The binder, a nanobody, covers a patch of helix, loop and strand on an ACT domain-containing protein from Erythrobacteraceae. This surface mixes hydrophobic side chains, exposed backbone and positive charges. All structures and binding outcomes here are computed predictions, and none comes from an assay.

Target sequence: MIELVNFRVTAHSSSGLLCKILGLFAQLGLPAPILQVSLVGVSMRIELSLANFGDARAQIVARKISGFVGVESVTVI

Starting binder sequence: QVQLVESGGGLVQSGDSLRLSCTASGRILGRSIVGWYRQAPGKRRELVADIFPLGVTEYADSVKGRFTISRDNTKDTVYLQMNSLKPEDTAVYYCNAYDVVTGRSYWGKGTQVTVSS

This is the structural model for those sequences.
Amino acid sequence: MIELVNFRVTAHSSSGLLCKILGLFAQLGLPAPILQVSLVGVSMRIELSLANFGDARAQIVARKISGFVGVESVTVI
Amino acid sequence: QVQLVESGGGLVQSGDSLRLSCTASGRILGRSIVGWYRQAPGKRRELVADIFPLGVTEYADSVKGRFTISRDNTKDTVYLQMNSLKPEDTAVYYCNAYDVVTGRSYWGKGTQVTVSS
């Protein structure tokens, strides 16, 4: 059974911020996520998905993402 | 099929230390996020400590400063050193490995830790 965990991030539209978020995945040694990025007004919506990751670990990663300057919200789905 | 085995649980007194071990039959722990979870009767299973493949560690607030997670890749083993144990640490402790290469997650059967006052 494969369950996807999705991190929905709303952030200021900045390529540098996107790089910082992906860089966090690299620092932690996480797999490459399924990644979708779209512009919503002056913001970007970033969707990152991992298979079978688990909710407790997802909350750890979400807290780290939310700590970057320019991140408006992080929701784990 | 990968199997995780926990060991090192037991009955101890408040203030004592225990060291839990988690081993895998398929030499996957070095590339895995490995975590210790615990579940007390009537409570939800909670993550206590995690170690990520590149060595970042994370701890639940309730155990910070008392518990230390570590990894020995030469033995494909992850440890949880539990110091200054309290009765509220009483639980079944489970090892979980998330293999970042395959995206698969594995659980051990658990080891009982009981801390008497």
């Amino acid at each position: 059974m494969i369950e996807l965990v999705n991190f929905r991030v709303t952030a200021h539209s900045s390529s540098g911020l996107l790089c910082k978020i992906l860089g966090l995945f690299a620092q932690l040694g996480l797999p490459a996520p399924i990644l979708q990025v779209s512009l919503v007004g002056v913001s970007m919506r970033i969707e990152l998905s991992l298979a079978n990751f688990g909710d407790a670990r997802a909350q750890i990663v979400a807290r780290k993402i939310s700590g970057f300057v320019g991140v408006e919200s992080v929701t784990v789905i | 099929q990968v199997q995780l085995v926990e060991s090192g649980g037991g009955l101890v007194q408040s203030g004592d230390s225990l060291r839990l071990s988690c081993t895998a039959s398929g030499r996957i722990l070095g590339r895995s996020i490995v975590g210790w979870y615990r579940q007390a009767p009537g409570k939800r299973r909670e993550l206590v400590a995690d170690i990520f493949p590149l060595g970042v560690t994370e701890y639940a607030d309730s155990v910070k400063g008392r518990f230390t997670i570590s990894r020995d890749n030469t033995k494909d083993t992850v440890y949880l050193q539990m110091n200054s144990l309290k009765p509220e640490d009483t639980a079944v402790y489970y090892c979980n490995a998330y293999d970042v290469v395959t995206g698969r997650s594995y659980w051990g059967k658990g080891t009982q830790v009981t801390v008497s006052s």

Residues are numbered sequentially along each chain, without an antibody numbering scheme. The binder's CDR2 loop lies over target L28, G29 and L30, while its CDR3 loop meets target P31 and the stretch from A51 to F53. A target helix presents R57 and K64, which form salt bridges with binder D50 and E58, respectively.

Mutations always refer to the binder. Each candidate is made from, and compared with, the best design so far, called the incumbent.

## Candidate 1

Problem: Binder I33 touches target F53 and R57, with a backbone hydrogen bond to the latter, and binder D50 pairs with that arginine. What does I33W+D50E do?

Solution: The modelled interface deteriorates sharply, and the pair is dropped. No reliable binding pose emerges. Larger side chains may crowd target R57, but neither mutation can be blamed separately.

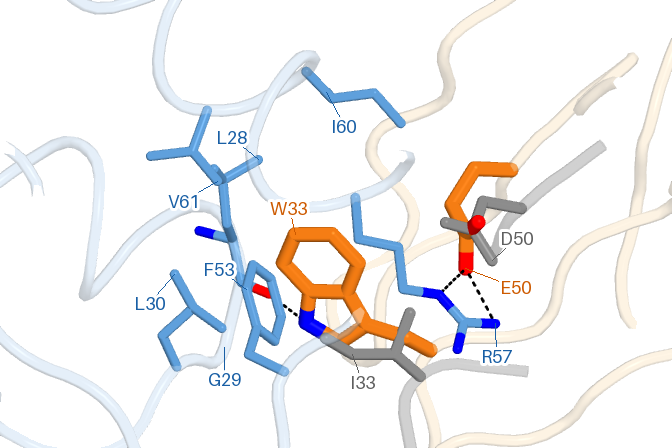
I33W+D50E near target F53 and R57, with old side chains in gray, new ones in orange and target residues in blue. In every panel, a dashed line is a polar contact in that particular model; the text counts only contacts that most of the models share.

## Candidate 2

Problem: Binder F52, in CDR2, rests against target L28 and L30. How does F52V fare?

Solution: Predicted affinity decreases greatly, so F52 stays. The binder cannot be placed with confidence. Valine is hydrophobic too, but probably cannot cover the leucines as a broad ring does.

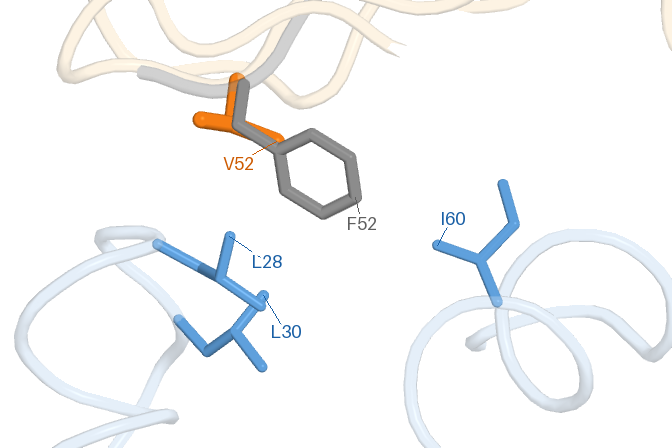
F52V laid onto the incumbent's pose, beside target L28, L30 and I60.

## Candidate 3

Problem: F52Y adds a hydroxyl to the ring lying against target L28 and L30. What follows?

Solution: Predicted affinity is essentially unchanged, and the incumbent stands. Tyrosine touches the same leucines, suggesting that the ring does the work and the hydroxyl adds little.

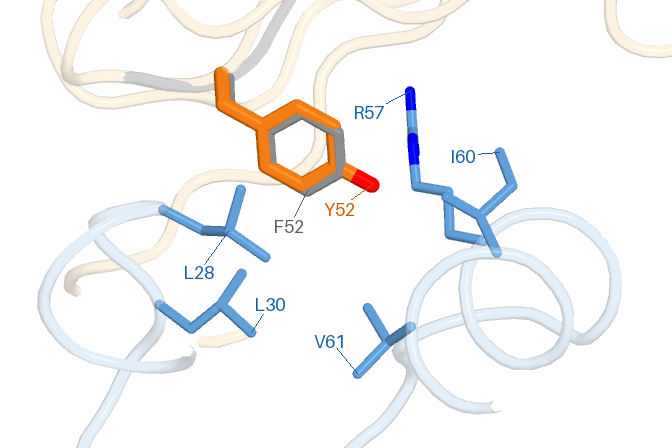
F52Y among target L28, L30, R57 and I60.

## Candidate 4

Problem: What if F52S puts a small polar residue where phenylalanine meets target L28 and L30?

Solution: There is a large decrease in predicted affinity, and serine is rejected. The model finds no convincing arrangement, plausibly because serine offers neither the ring's area nor its hydrophobicity.

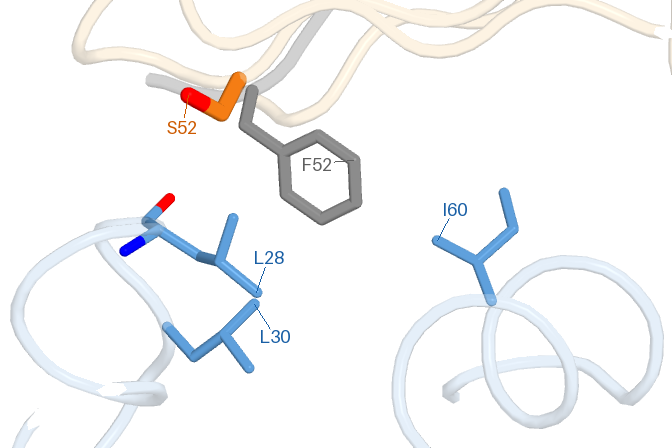
F52S superimposed on the incumbent's pose, with target L28, L30 and I60.

## Candidate 5

Problem: Binder L54, in CDR2, sits against target G29. Does the isomer swap L54I matter?

Solution: The modelled interface deteriorates, so the swap is discarded. Isoleucine reaches target Q27 as well as G29, so the contacts do not explain the setback. Branching nearer the backbone may suit this loop less well.

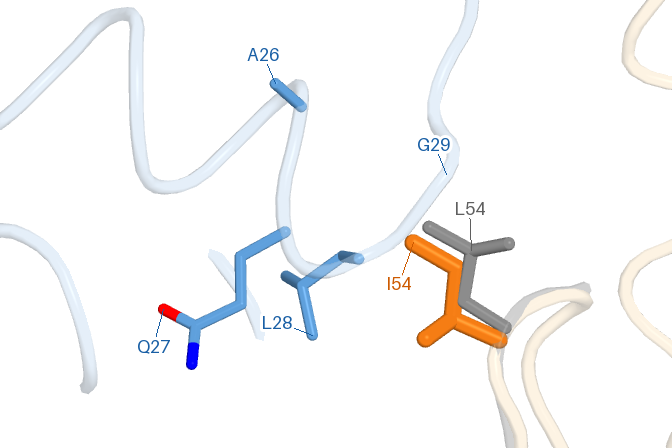
L54I beside target A26 through G29.

## Candidate 6

Problem: Binder V56, also in CDR2, contacts target L28. What is the effect of V56T?

Solution: Predicted affinity increases, and V56T enters the incumbent. The contact with target L28 persists and no new partner appears, leaving the cause uncertain. Threonine has valine's shape, and its hydroxyl may suit a partly exposed position.

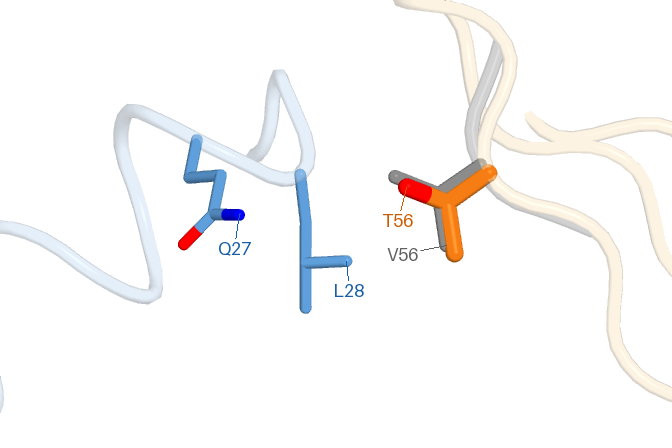
V56T next to target Q27 and L28.

## Candidate 7

Problem: Binder I33 meets target F53 and R57, and binder L54 meets target G29. How does I33V+L54R compare?

Solution: The modelled interface improves, and both mutations are carried forward. Binder R54 lies along target Q27, L28 and G29 and hydrogen-bonds to the Q27 backbone. Binder V33 still touches target R57, though here without the backbone hydrogen bond or the F53 contact. Arginine's reach and hydrogen bonding could explain the gain, but neither mutation is tested alone.

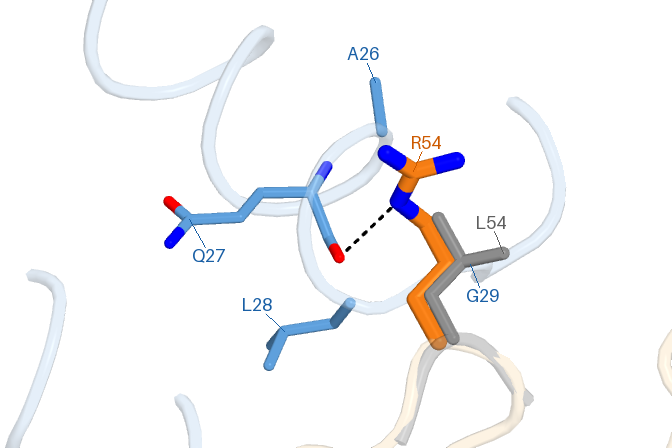
L54R alongside target A26 through G29.

## Candidate 8

Problem: Binder G35, in CDR1, only grazes target R57. What happens with G35R?

Solution: Predicted affinity decreases steeply, and glycine is retained. No dependable complex is found. A long, positive side chain would probably both crowd and repel target R57.

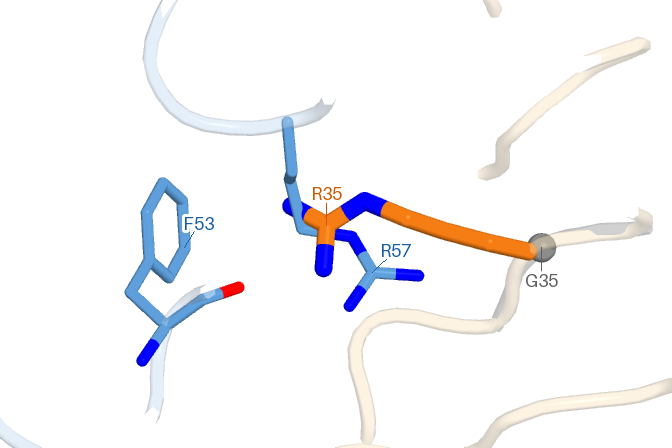
G35R placed on the incumbent's pose, near target F53 and R57.

## Candidate 9

Problem: Binder V33, in CDR1, leans on target R57. What does the longer, polar side chain of V33Q bring?

Solution: Predicted affinity holds about level, so V33 remains. Glutamine touches target F53 and R57, with a backbone hydrogen bond to the latter, and the backbones of binder R54 and target L28 also form a hydrogen bond. The cost of partly burying an amide may offset these additions.

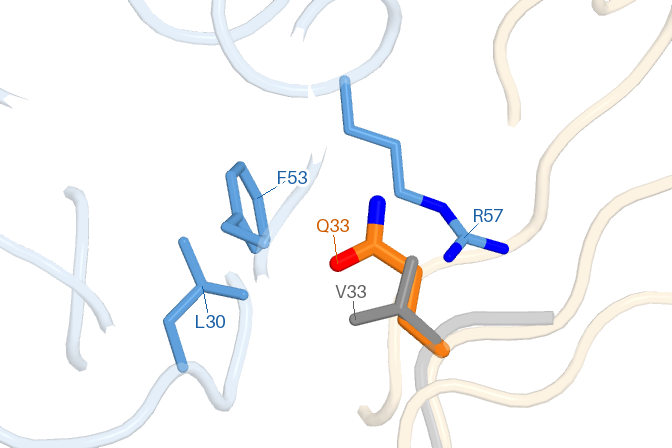
V33Q with target L30, F53 and R57.

## Candidate 10

Problem: In the incumbent, binder F52 nestles among target L28, L30, I60 and V61. What comes of F52L?

Solution: The modelled interface deteriorates severely, and the incumbent is kept. The binder's placement becomes uncertain. Even a sizeable aliphatic residue seems unable to stand in for a flat aromatic ring.

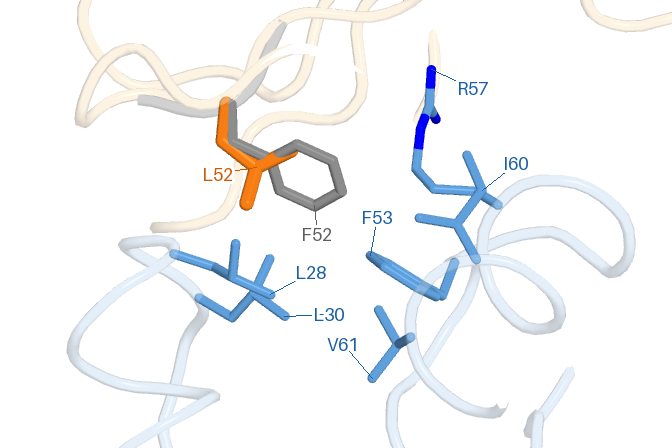
F52L overlaid on the incumbent's pose, among target L28, L30, I60 and V61.

## Candidate 11

Problem: Binder F52 occupies that same hydrophobic patch, while binder R54 hydrogen-bonds to the backbone of target Q27. What does F52I+R54N do?

Solution: Predicted affinity decreases greatly, and neither mutation is adopted. There is no trustworthy pose to inspect. Losing the ring could suffice, given the earlier substitutions, so the effect of R54N is unknown.

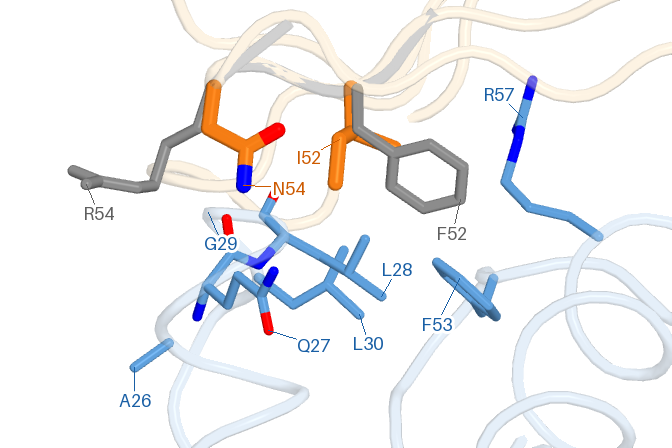
F52I+R54N laid onto the incumbent's pose, near target Q27 through L30.

## Candidate 12

Problem: Binder P53, in CDR2, lies against target G29. How does P53R fare?

Solution: The modelled interface deteriorates, so proline stays. Arginine merely brushes target L28 and G29, although binder F52 gains contact with target R57. Proline's compact, rigid ring probably fits more closely and helps shape the loop.

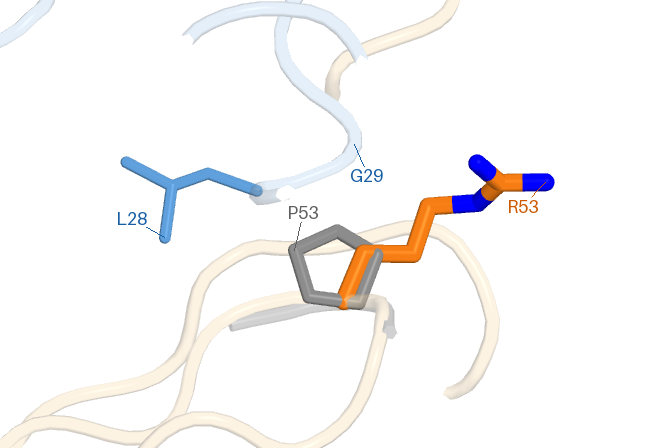
P53R beside target L28 and G29.

## Candidate 13

Problem: Binder G103, in CDR3, hydrogen-bonds through its backbone to target N52. What happens when G103Q adds a side chain?

Solution: Predicted affinity increases, making this the new incumbent. Glutamine preserves that bond, rests on target P31 and hydrogen-bonds to the backbone of target A51. The gain likely comes from extending the interface while keeping the existing interaction.

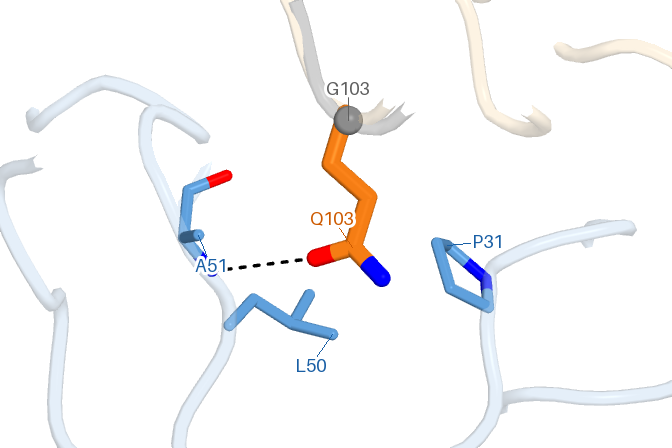
G103Q near target P31, L50 and A51.

## Candidate 14

Problem: Binder Y98, in CDR3, contacts target P31, N52 and F53 and hydrogen-bonds to the A51 backbone. What is the effect of Y98L?

Solution: Predicted affinity decreases, and tyrosine is kept. Leucine still meets target N52 and F53, but loses P31 and the hydrogen bond, presumably because it is shorter and lacks a hydroxyl.

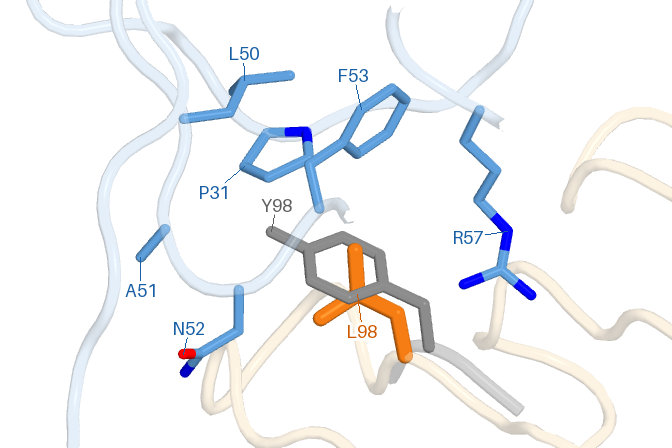
Y98L with target P31, A51, N52 and F53.

## Candidate 15

Problem: Binder G35 skims target R57, and binder Y98 spans target P31 and A51 through F53. How does G35A+Y98R compare?

Solution: The modelled interface deteriorates drastically, and both mutations are discarded. No credible pose results. Arginine may be unwelcome near target R57, or alanine may crowd it, and this candidate cannot separate the two.

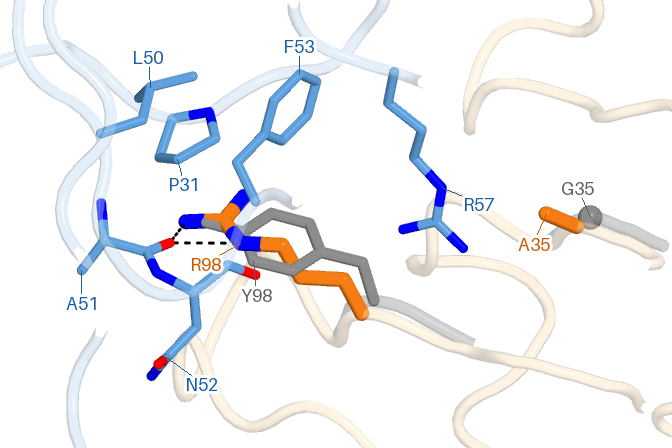
G35A+Y98R near target P31, N52, F53 and R57.

## Candidate 16

Problem: Binder F52 now contacts target L28, L30 and I60. What follows from F52R?

Solution: Predicted affinity decreases sharply, leaving the incumbent in place. The model cannot settle on a binding position. A flexible, charged side chain is probably a poor substitute for a ring on this hydrophobic patch.

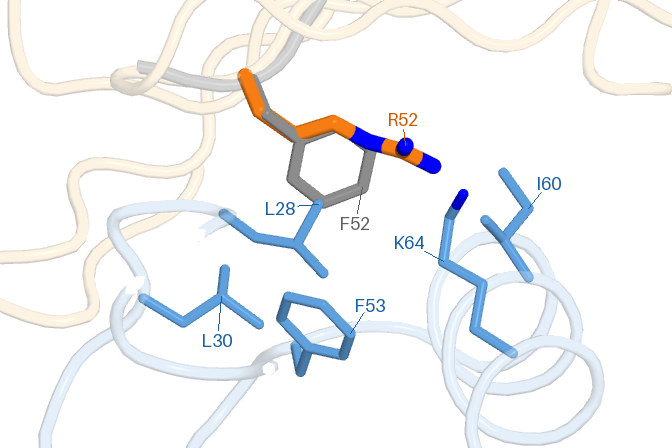
F52R superimposed on the incumbent's pose, with target L28, L30, I60 and K64.

## Candidate 17

Problem: Y98I replaces the tyrosine that covers target P31, N52 and F53 and bonds to the A51 backbone. What is the result?

Solution: The modelled interface deteriorates greatly, so Y98 remains. Isoleucine touches target F53 and R57, but the P31, A51 and N52 interactions vanish, and binder F52 picking up target V61 does not compensate. This branched shape apparently replaces tyrosine even less well than leucine does.

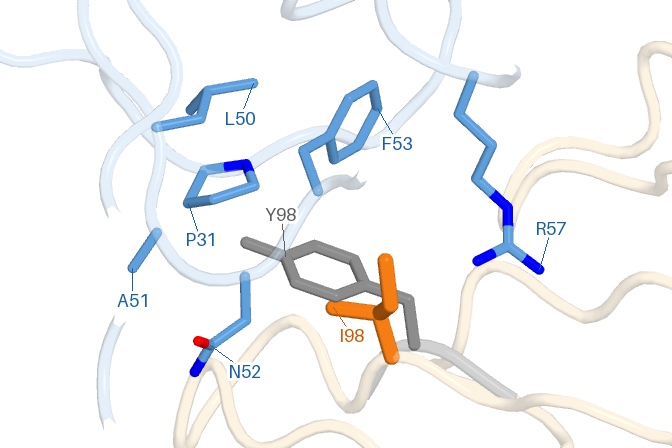
Y98I among target P31, N52, F53 and R57.

## Candidate 18

Problem: Binder N96, in CDR3, hydrogen-bonds to target R57 through both backbone and side chain. What does N96L change?

Solution: Predicted affinity decreases, and asparagine stays. Leucine lies against target R57 and keeps the backbone bond, while binder S105 gains a hydrogen bond to the backbone of target N52. Losing a polar partner for the charged arginine likely outweighs that gain.

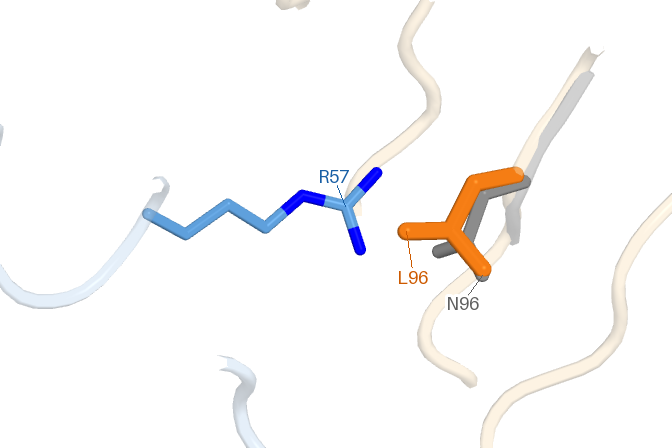
N96L next to target R57.

## Candidate 19

Problem: Binder R54 runs along target Q27, L28 and G29, bonding to the Q27 backbone. What does the charge reversal R54E do?

Solution: The modelled interface deteriorates, and arginine is retained. Glutamate touches the same residues without the hydrogen bond, probably because it cannot donate one to a backbone carbonyl.

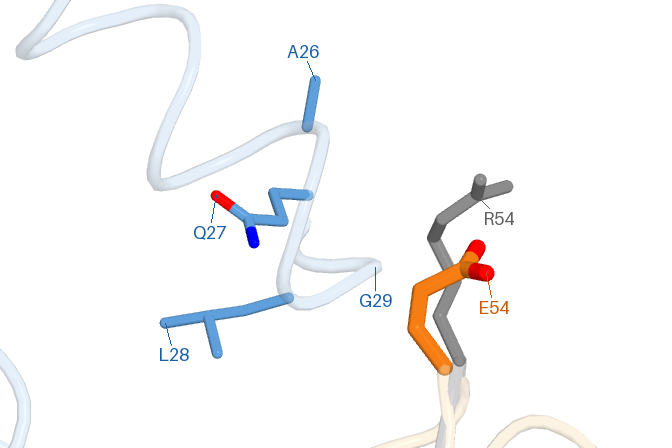
R54E beside target A26 through G29.

## What the predictions favor

The best design overall is candidate 13, carrying I33V+L54R+V56T+G103Q. Its interface is modelled with confidence and improves greatly on that of the starting design.

Final binder sequence: QVQLVESGGGLVQSGDSLRLSCTASGRILGRSVVGWYRQAPGKRRELVADIFPRGTTEYADSVKGRFTISRDNTKDTVYLQMNSLKPEDTAVYYCNAYDVVTQRSYWGKGTQVTVSS

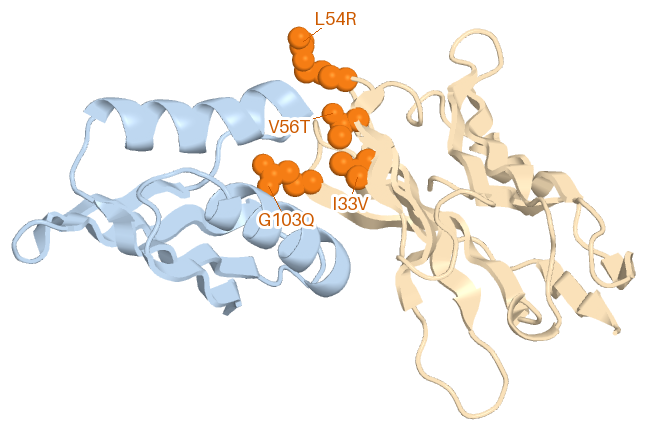
The whole final complex, with the target in pale blue, the binder in pale orange and the side chains of I33V+L54R+V56T+G103Q as orange spheres.

The predictions favor aromatic anchors at binder positions 52 and 98. Position 52 takes phenylalanine or tyrosine against target L28 and L30, and every candidate without a ring there fares far worse. Position 98 favors tyrosine, which combines broad packing with a hydrogen bond to the backbone of target A51.

Around target R57, the favored arrangement keeps binder D50 and N96 as polar partners and glycine at 35, with valine or glutamine at 33. Binder E58 pairs with target K64, and binder L47 and V100 touch target A56 and P31, though these binder positions are never varied.

Exposed target backbone appears to reward long hydrogen-bond donors: glutamine at binder 103 and arginine at 54, the latter introduced together with V33. In CDR2, proline at 53 and threonine at 56 are also preferred. The predictions argue against removing either aromatic anchor, placing an acid at binder 54, and confronting target R57 with added positive charge or a hydrophobic replacement for its asparagine partner.